# Mutating a nanobody against a DUF596 domain-containing protein

The target is a DUF596 domain-containing protein from Enterobacterales, possibly a single domain of it: MNIEHEFHELCDALKGRNLQVVWWATESFYHTFSERKECFFLILSRLLNEKKIYLAKHGILLNGTVDEQIARFRQVFPKSEDEMEDGFWFFDEGCPGGAVWLLEDGSLEWT

The starting binder is a nanobody (VHH) of 113 residues: DVQLVESGGGLVQPGGSLRLSCAASESIVSKYAMAWYRQGPGEQRELVAVITRKGSLYYADSVKGRFTISRDNAKNMVYLLMSNLRPEDTAVYYCNRSEKSPWGQGTQVTVSS

Predicted complex (target, then binder):
Amino acid sequence: MNIEHEFHELCDALKGRNLQVVWWATESFYHTFSERKECFFLILSRLLNEKKIYLAKHGILLNGTVDEQIARFRQVFPKSEDEMEDGFWFFDEGCPGGAVWLLEDGSLEWT
Amino acid sequence: DVQLVESGGGLVQPGGSLRLSCAASESIVSKYAMAWYRQGPGEQRELVAVITRKGSLYYADSVKGRFTISRDNAKNMVYLLMSNLRPEDTAVYYCNRSEKSPWGQGTQVTVSS
């Protein structure tokens, strides 16, 4: 599967969903943890750069550039599927942030 | 092959409280993140609350400040304390460690005057 070809449909399917669902979506493209991790960051980076989402923690938008925010995630990202717990890690206090969707009417949808 | 049995649901008036219980087969509550979900009439199942393996807590916006998830590792139990219930909280409630794991029967919560 080619994520670039399918990104528009992928973005529509992910709208309003939390990062656990984004992690699950990587299973459509790859099977190993390492490949899914890079797929996740491709999707996350693109959603952030295209201003589809912001990241927030405890009700506060993360500061820094997109690259800085991605680097914070990479630094603490689980090293195995066991630690990822099928995406429940994204709800853990150690996760830097969760998705906030910028909707077409300009409102925010907090996940 | 892990079995989860939800209980504690019932009929309650708006503003009331219930405590739901989730009895798990041996050893999973301390080993995994655990979550409560609900499915209202004609609706998709939605995530309500999570307690992570490390003890971090998450709540859906619709229940923040009203619901509390907890667990007792010694008893292998997960709980959902629901306060200030509203009619829109009416649903079948399920506990699970993953949406990909088999669902139990759930426990019905009905909030009606």

Residues are numbered sequentially along each chain, not by an antibody convention. The structures and binding effects described here may be plausible, but all are computed rather than measured.

The site combines aromatic rings with many acidic side chains. The target's F88 and F91 form a hydrophobic patch, covered by the binder's A33, A35, L47, V50, T52 and Y58. Around it, the binder's CDR2 loop meets the target's D82, E85, D92 and E93, while CDR3 meets the target's W24, E27 and D86. Each variant is compared with the current lead, the best design up to that point.

## 1. E99Q

The mutation E99Q, in CDR3, is predicted to be beneficial. Glutamate and glutamine both rest against the target's W24, so the contacts alone do not explain the gain. Plausibly it helps to shed a negative charge from a loop that faces the target's E27 and D86. This variant becomes the current lead, and Q99 is carried forward.

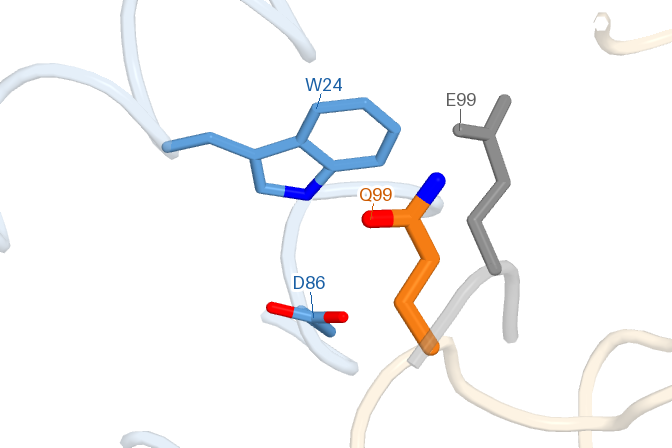
E99Q beside target W24 and D86, with the old side chain in gray, the new one in orange and the target's residues in blue. Dashes in these pictures mark polar contacts in a single prediction; the discussion ignores those that don't recur across predictions.

## 2. V50M

The CDR2 variant V50M scores far below the current lead. Valine lies against both F88 and F91 of the target, whereas with methionine no reliable binding arrangement emerges. The space beside these rings may suit a compact, branched side chain and leave no room for a longer one. V50 stays.

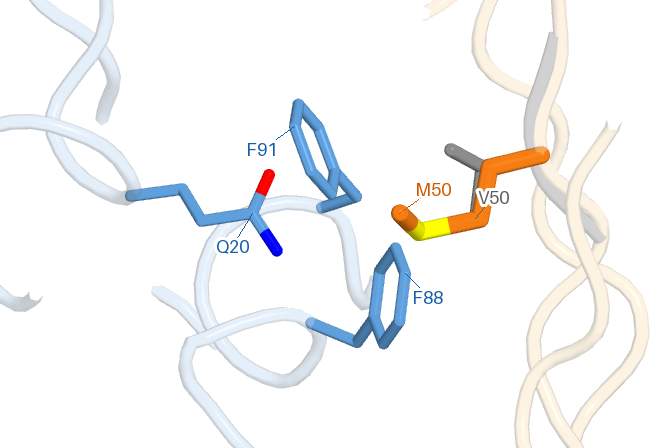
V50M laid onto the earlier design's pose, near target Q20, F88 and F91.

## 3. S98G and Q99P

For S98G and Q99P together, the predicted effect is negative. Proline keeps the contact with the target's W24, but glycine gives up serine's hydrogen bond to target D86 and only grazes F88. Either the lost bond or the altered backbone preferences of CDR3 could be responsible, and neither mutation is kept.

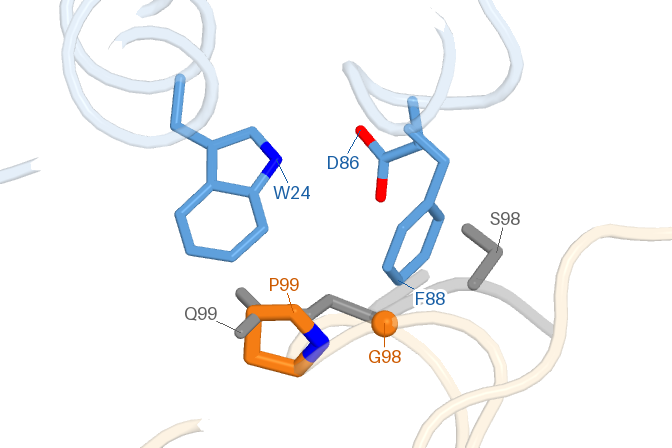
S98G and Q99P with target W24, D86 and F88.

## 4. S98D

With S98D alone, the variant ranks lower than the current lead. Aspartate still touches the target's D86, but it replaces a hydrogen bond with a close approach of negative charges. Repulsion is a likely cost, and serine is retained.

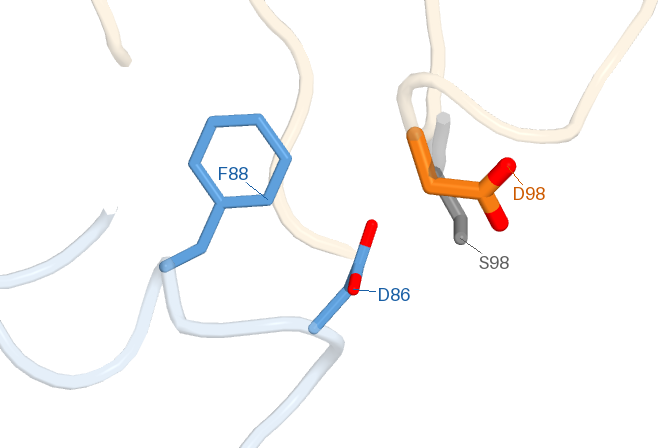
S98D beside target D86 and F88.

## 5. V50T and T52V

The pair V50T and T52V is far inferior by the score. In the current lead, V50 covers the target's F88 and F91, while T52 touches F91 and hydrogen-bonds to target D92. The variant cannot be placed with confidence. Valine and threonine are similar in shape, which points to polarity: a hydroxyl is added at a hydrophobic contact and removed beside a carboxylate. Either change might be enough.

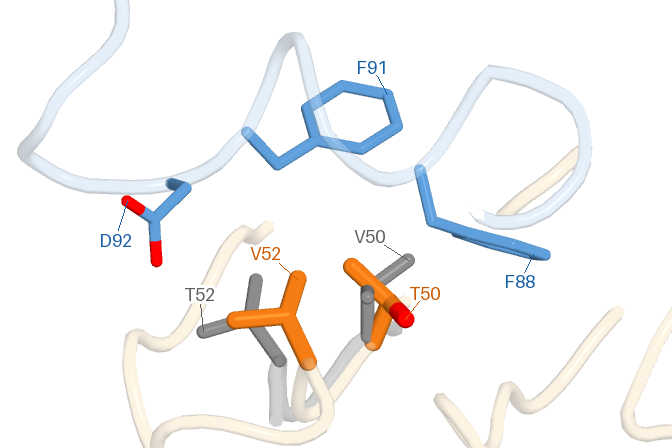
V50T and T52V with target F88, F91 and D92.

## 6. S56Y and Y58I

Combining S56Y and Y58I in CDR2 is predicted to be strongly deleterious. Serine hydrogen-bonds to the target's D92 and the backbone of E93, and the binder's Y58 leans on target F91. No dependable complex is modelled for the variant. A bulky ring at 56 may disrupt the short polar contacts, and isoleucine may be a poor substitute for the ring at 58, but these effects cannot be separated.

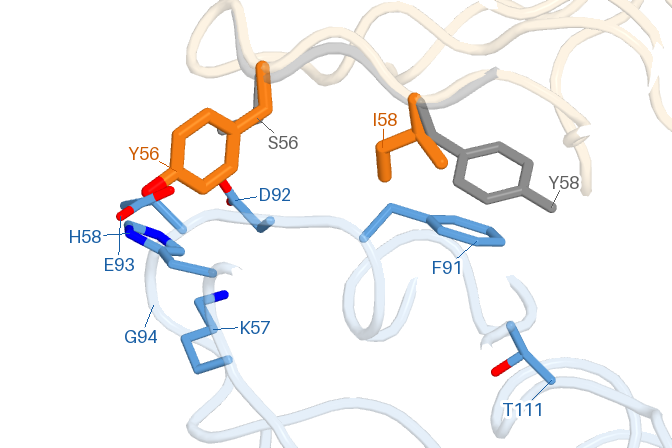
S56Y and Y58I overlaid on the earlier design's pose, among target residues including F91, D92, E93 and T111.

## 7. S56I

The single mutation S56I ranks far lower than the current lead. The isoleucine side chain cannot reproduce serine's hydrogen bonds to the target's D92 and E93, and the binder's placement becomes uncertain. This target loop appears to favor a small polar partner.

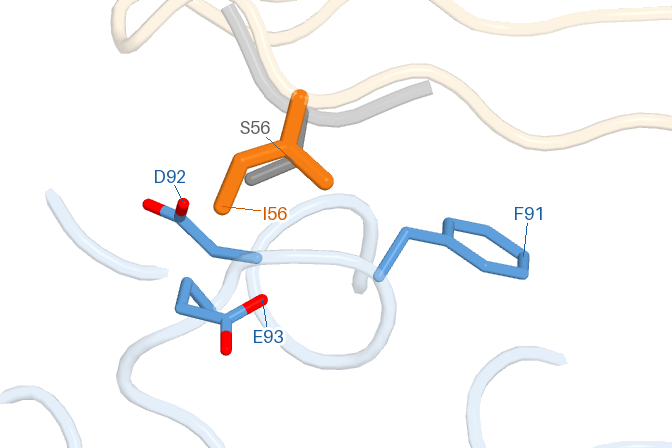
S56I set on the earlier design's pose, beside target F91, D92 and E93.

## 8. K54D

The charge reversal K54D, in CDR2, is predicted to be roughly neutral. Like lysine, aspartate touches the target's D92, now with like charges close together, and it adds a hydrogen bond to the backbone of target E93. Elsewhere, the binder's L47 gains contact with target F88, while its S56 loses the hydrogen bond to D92. Gains and losses may cancel, and the current lead keeps K54.

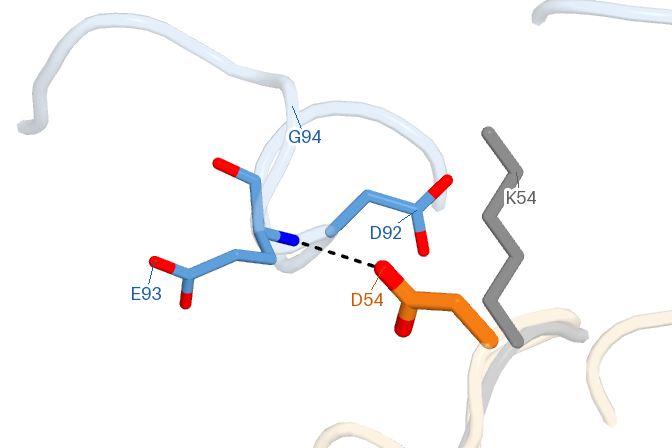
K54D near target D92, E93 and G94.

## 9. Y58R and S98A

A variant carrying Y58R and S98A scores far below the current lead. It lacks both the ring that meets the target's F91 and the hydroxyl that bonds to target D86, and its binding geometry is unresolved. Because CDR2 and CDR3 change together, the loss cannot be assigned to either.

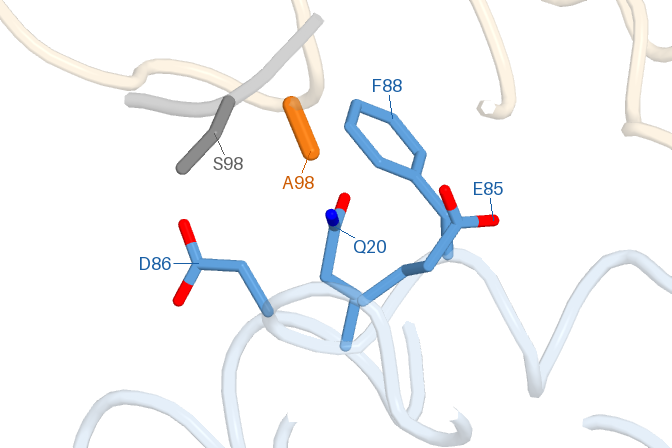
S98A, with the variant laid onto the earlier design's pose, near target Q20, E85, D86 and F88.

## 10. A35T and S56Y

The predicted effect of A35T with S56Y is strongly negative. A35, in CDR1, sits against the target's F88, and S56 bonds to the target loop bearing D92 and E93. With both enlarged, the model finds no convincing fit. Tyrosine at 56 is a suspect, as it also appears in variant 6, but threonine could equally crowd F88.

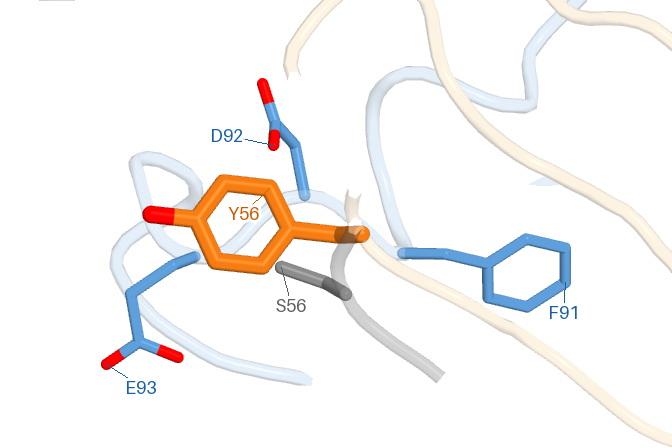
S56Y beside target F91, D92 and E93.

## 11. R53H

R53H, in CDR2, is inferior by the score. In the current lead, arginine forms a salt bridge with the target's E85 and a hydrogen bond to the backbone of D82. Histidine merely rests against E85. Being shorter and mostly uncharged at neutral pH, it probably complements this acidic edge less well, and R53 remains.

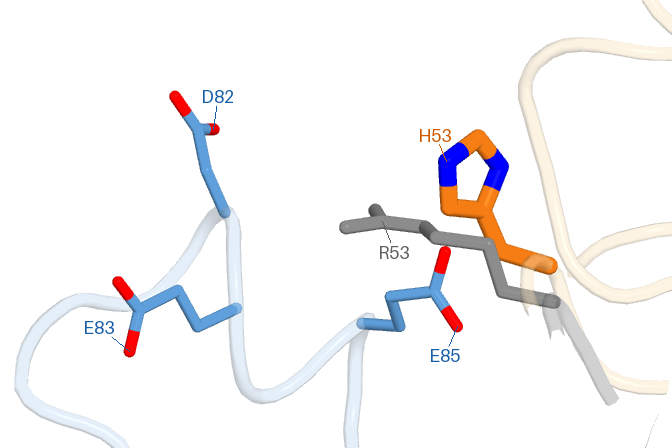
R53H with target D82, E83 and E85.

## 12. T52S and K54N

Together, T52S and K54N rank lower than the current lead. Threonine contacts the target's F91 and hydrogen-bonds to D92, whereas serine only brushes D92. Asparagine at 54 forms its own hydrogen bond to D92, where lysine simply made contact, but the binder's A33 loses its backbone bond to target E85. The new bond apparently does not make up for the losses.

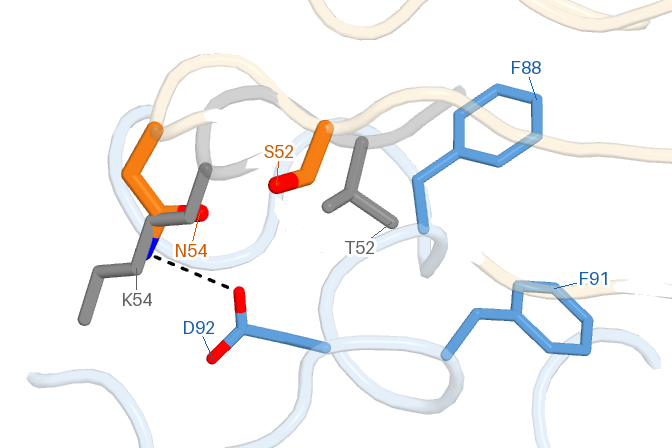
T52S and K54N near target F88, F91 and D92.

## 13. A35L and Y58F

A35L paired with Y58F is predicted to be highly deleterious. The original residues touch the target's F88 and F91, respectively, and the variant has no well-defined position on the target. Phenylalanine preserves the ring at 58, so crowding by the much larger leucine is the more natural explanation, although a role for the tyrosine hydroxyl is not excluded.

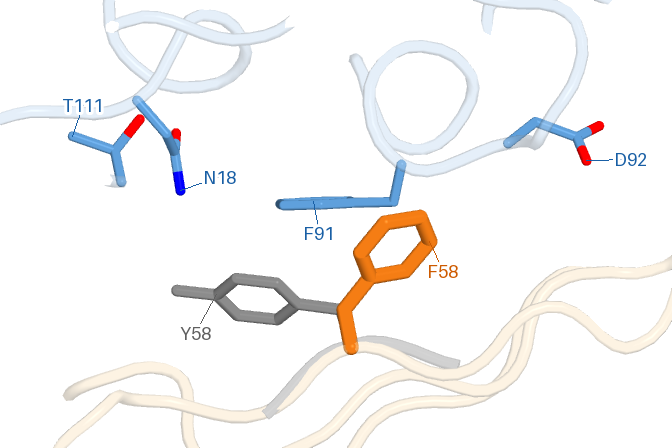
Y58F, with the variant overlaid on the earlier design's pose, near target N18, F91, D92 and T111.

## 14. T52S

On its own, T52S scores far below the current lead. Serine holds no lasting contact with the target, giving up both F91 and D92. The disturbance spreads: the binder's A33 loses its backbone bond to target E85, and its S56 loses both packing against D92 and the bond to the E93 backbone.

Threonine's methyl group may seat the residue against the aromatic patch and so orient its hydroxyl. The milder loss in variant 12 suggests that N54 partly compensates for serine here.

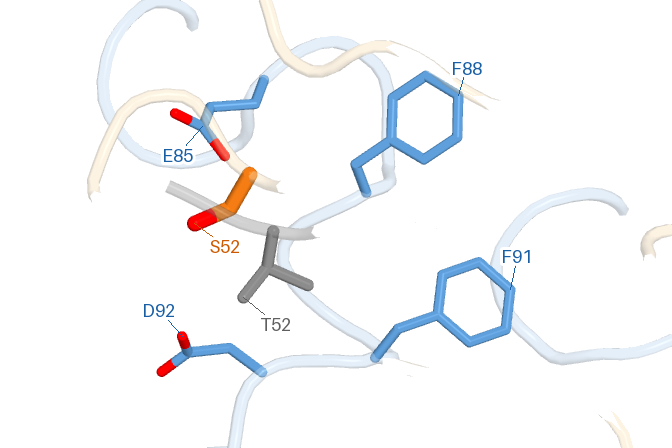
T52S with target E85, F88, F91 and D92.

## 15. A33S and S56D

The combination of A33S and S56D is far superior by the score. In CDR1, serine preserves alanine's backbone hydrogen bond to the target's E85 and its contact with F88, and adds a side-chain hydrogen bond to E85. Aspartate at 56 keeps the bond to the backbone of target E93 and lies against D92 and E93, although it loses the bond to D92 and brings its charge close to both acids.

The added bond to E85 is an attractive explanation, and aspartate may also be a good acceptor for the target backbone, but neither mutation is tested alone. Both are carried forward with Q99 as the current lead.

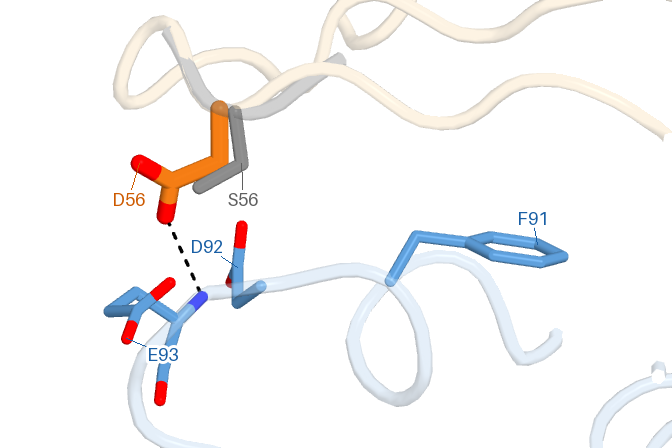
S56D next to target F91, D92 and E93.

## 16. S33H

S33H ranks far lower than the new current lead. Serine fits against the target's F88 while bonding to E85, and with histidine no trustworthy arrangement is found. An imidazole can also form hydrogen bonds, so its bulk is the more likely obstacle.

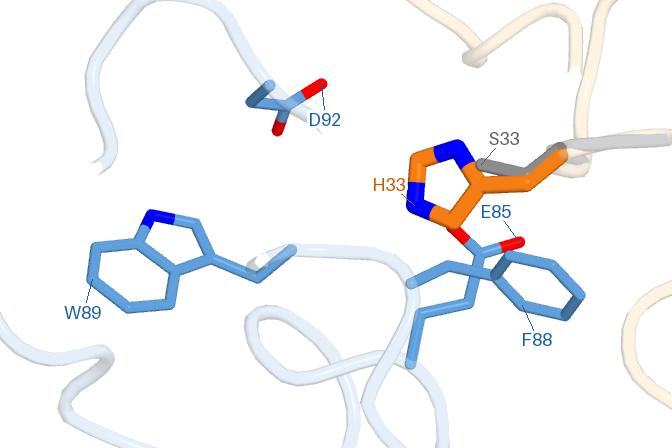
S33H placed on the earlier design's pose, near target E85, F88, W89 and D92.

## 17. S33E and K54N

For S33E with K54N, the predicted effect is large and negative. The variant's contacts cannot be established. In the current lead, K54 only skims the target's D92, whereas S33 bonds to target E85. A longer, negatively charged side chain beside E85 is therefore the likelier cause, though the pair does not prove it.

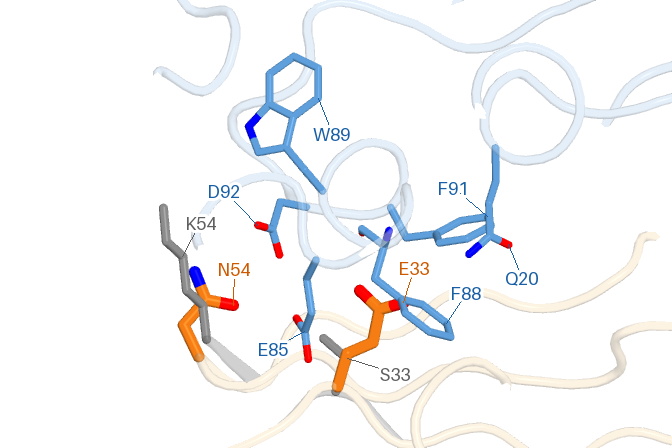
S33E and K54N laid onto the earlier design's pose, among target residues including E85, F88 and D92.

## 18. S33R

S33R is predicted to be strongly deleterious. Arginine could in principle pair with the target's E85, yet serine's contacts with E85 and F88 give way to an uncertain binding mode. Alanine and serine are accommodated here, while variants with histidine, glutamate or arginine all fare poorly, suggesting a size limit regardless of charge.

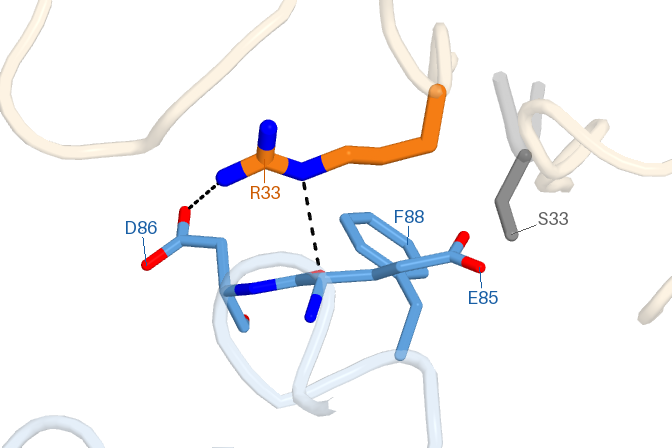
S33R with target E85, D86 and F88.

## 19. D56I

D56I scores far below the current lead. Isoleucine removes the negative charge near the target's D92 and E93, but loses the hydrogen bond to the E93 backbone and makes only glancing contact with F91 and E93. The binder's K100 also stops packing against target D86. Together with variant 7, this suggests that the backbone bond, which serine and aspartate both make, matters more than avoiding like charges here.

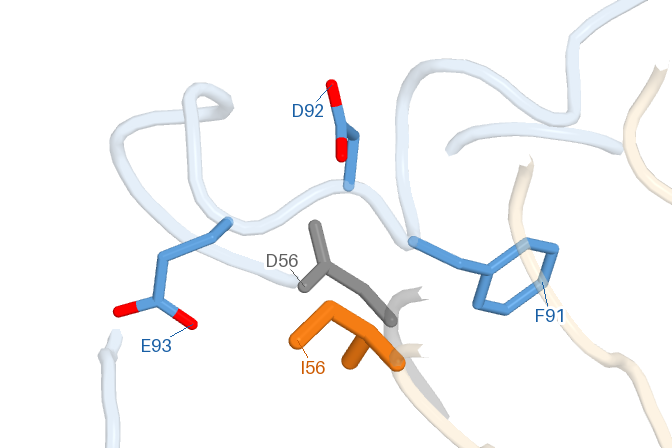
D56I beside target F91, D92 and E93.

## The final design and what the target favors

The best design is variant 15, which carries A33S, S56D and E99Q and ranks far higher than the start: DVQLVESGGGLVQPGGSLRLSCAASESIVSKYSMAWYRQGPGEQRELVAVITRKGDLYYADSVKGRFTISRDNAKNMVYLLMSNLRPEDTAVYYCNRSQKSPWGQGTQVTVSS

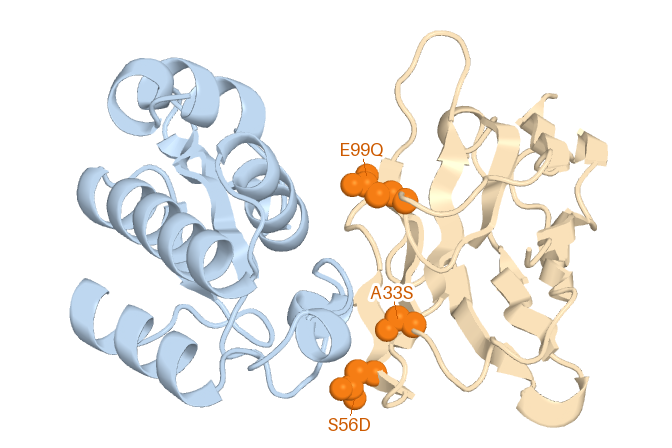
The whole final complex, with the target in pale blue, the binder in pale orange and the side chains that differ from the start as orange spheres.

Its interface is predicted with confidence. The binder's S33, A35, L47, V50, T52 and Y58 cover the target's F88 and F91, with Y58 also reaching target T111. Over this patch, the predictions favor compact side chains: serine at 33, which also bonds to target E85, valine at 50, and threonine at 52, which also bonds to target D92. Alanine at 35 and tyrosine at 58 seem worth keeping, though they are changed only in pairs.

Around the patch, the predictions favor specific polar partners: arginine at 53 for the target's D82 and E85, and a small hydrogen-bonding residue at 56 for the backbone of target E93. Glutamine is preferred to glutamate at 99, against target W24. The binder's K100 forms salt bridges with target E27 and D86 despite lying near target R36, but like L47 it is never varied. Position 54 tolerates a charge reversal, and serine is preferred to aspartate at 98, although neither position is a steady contact in the final model.

The predictions disfavor bulk at 33, a longer side chain at 50, loss of the methyl group at 52, histidine at 53 and isoleucine at 56. Charge is best judged position by position: even on this acidic surface, an aspartate can be accommodated where it finds a hydrogen bond to the target's backbone.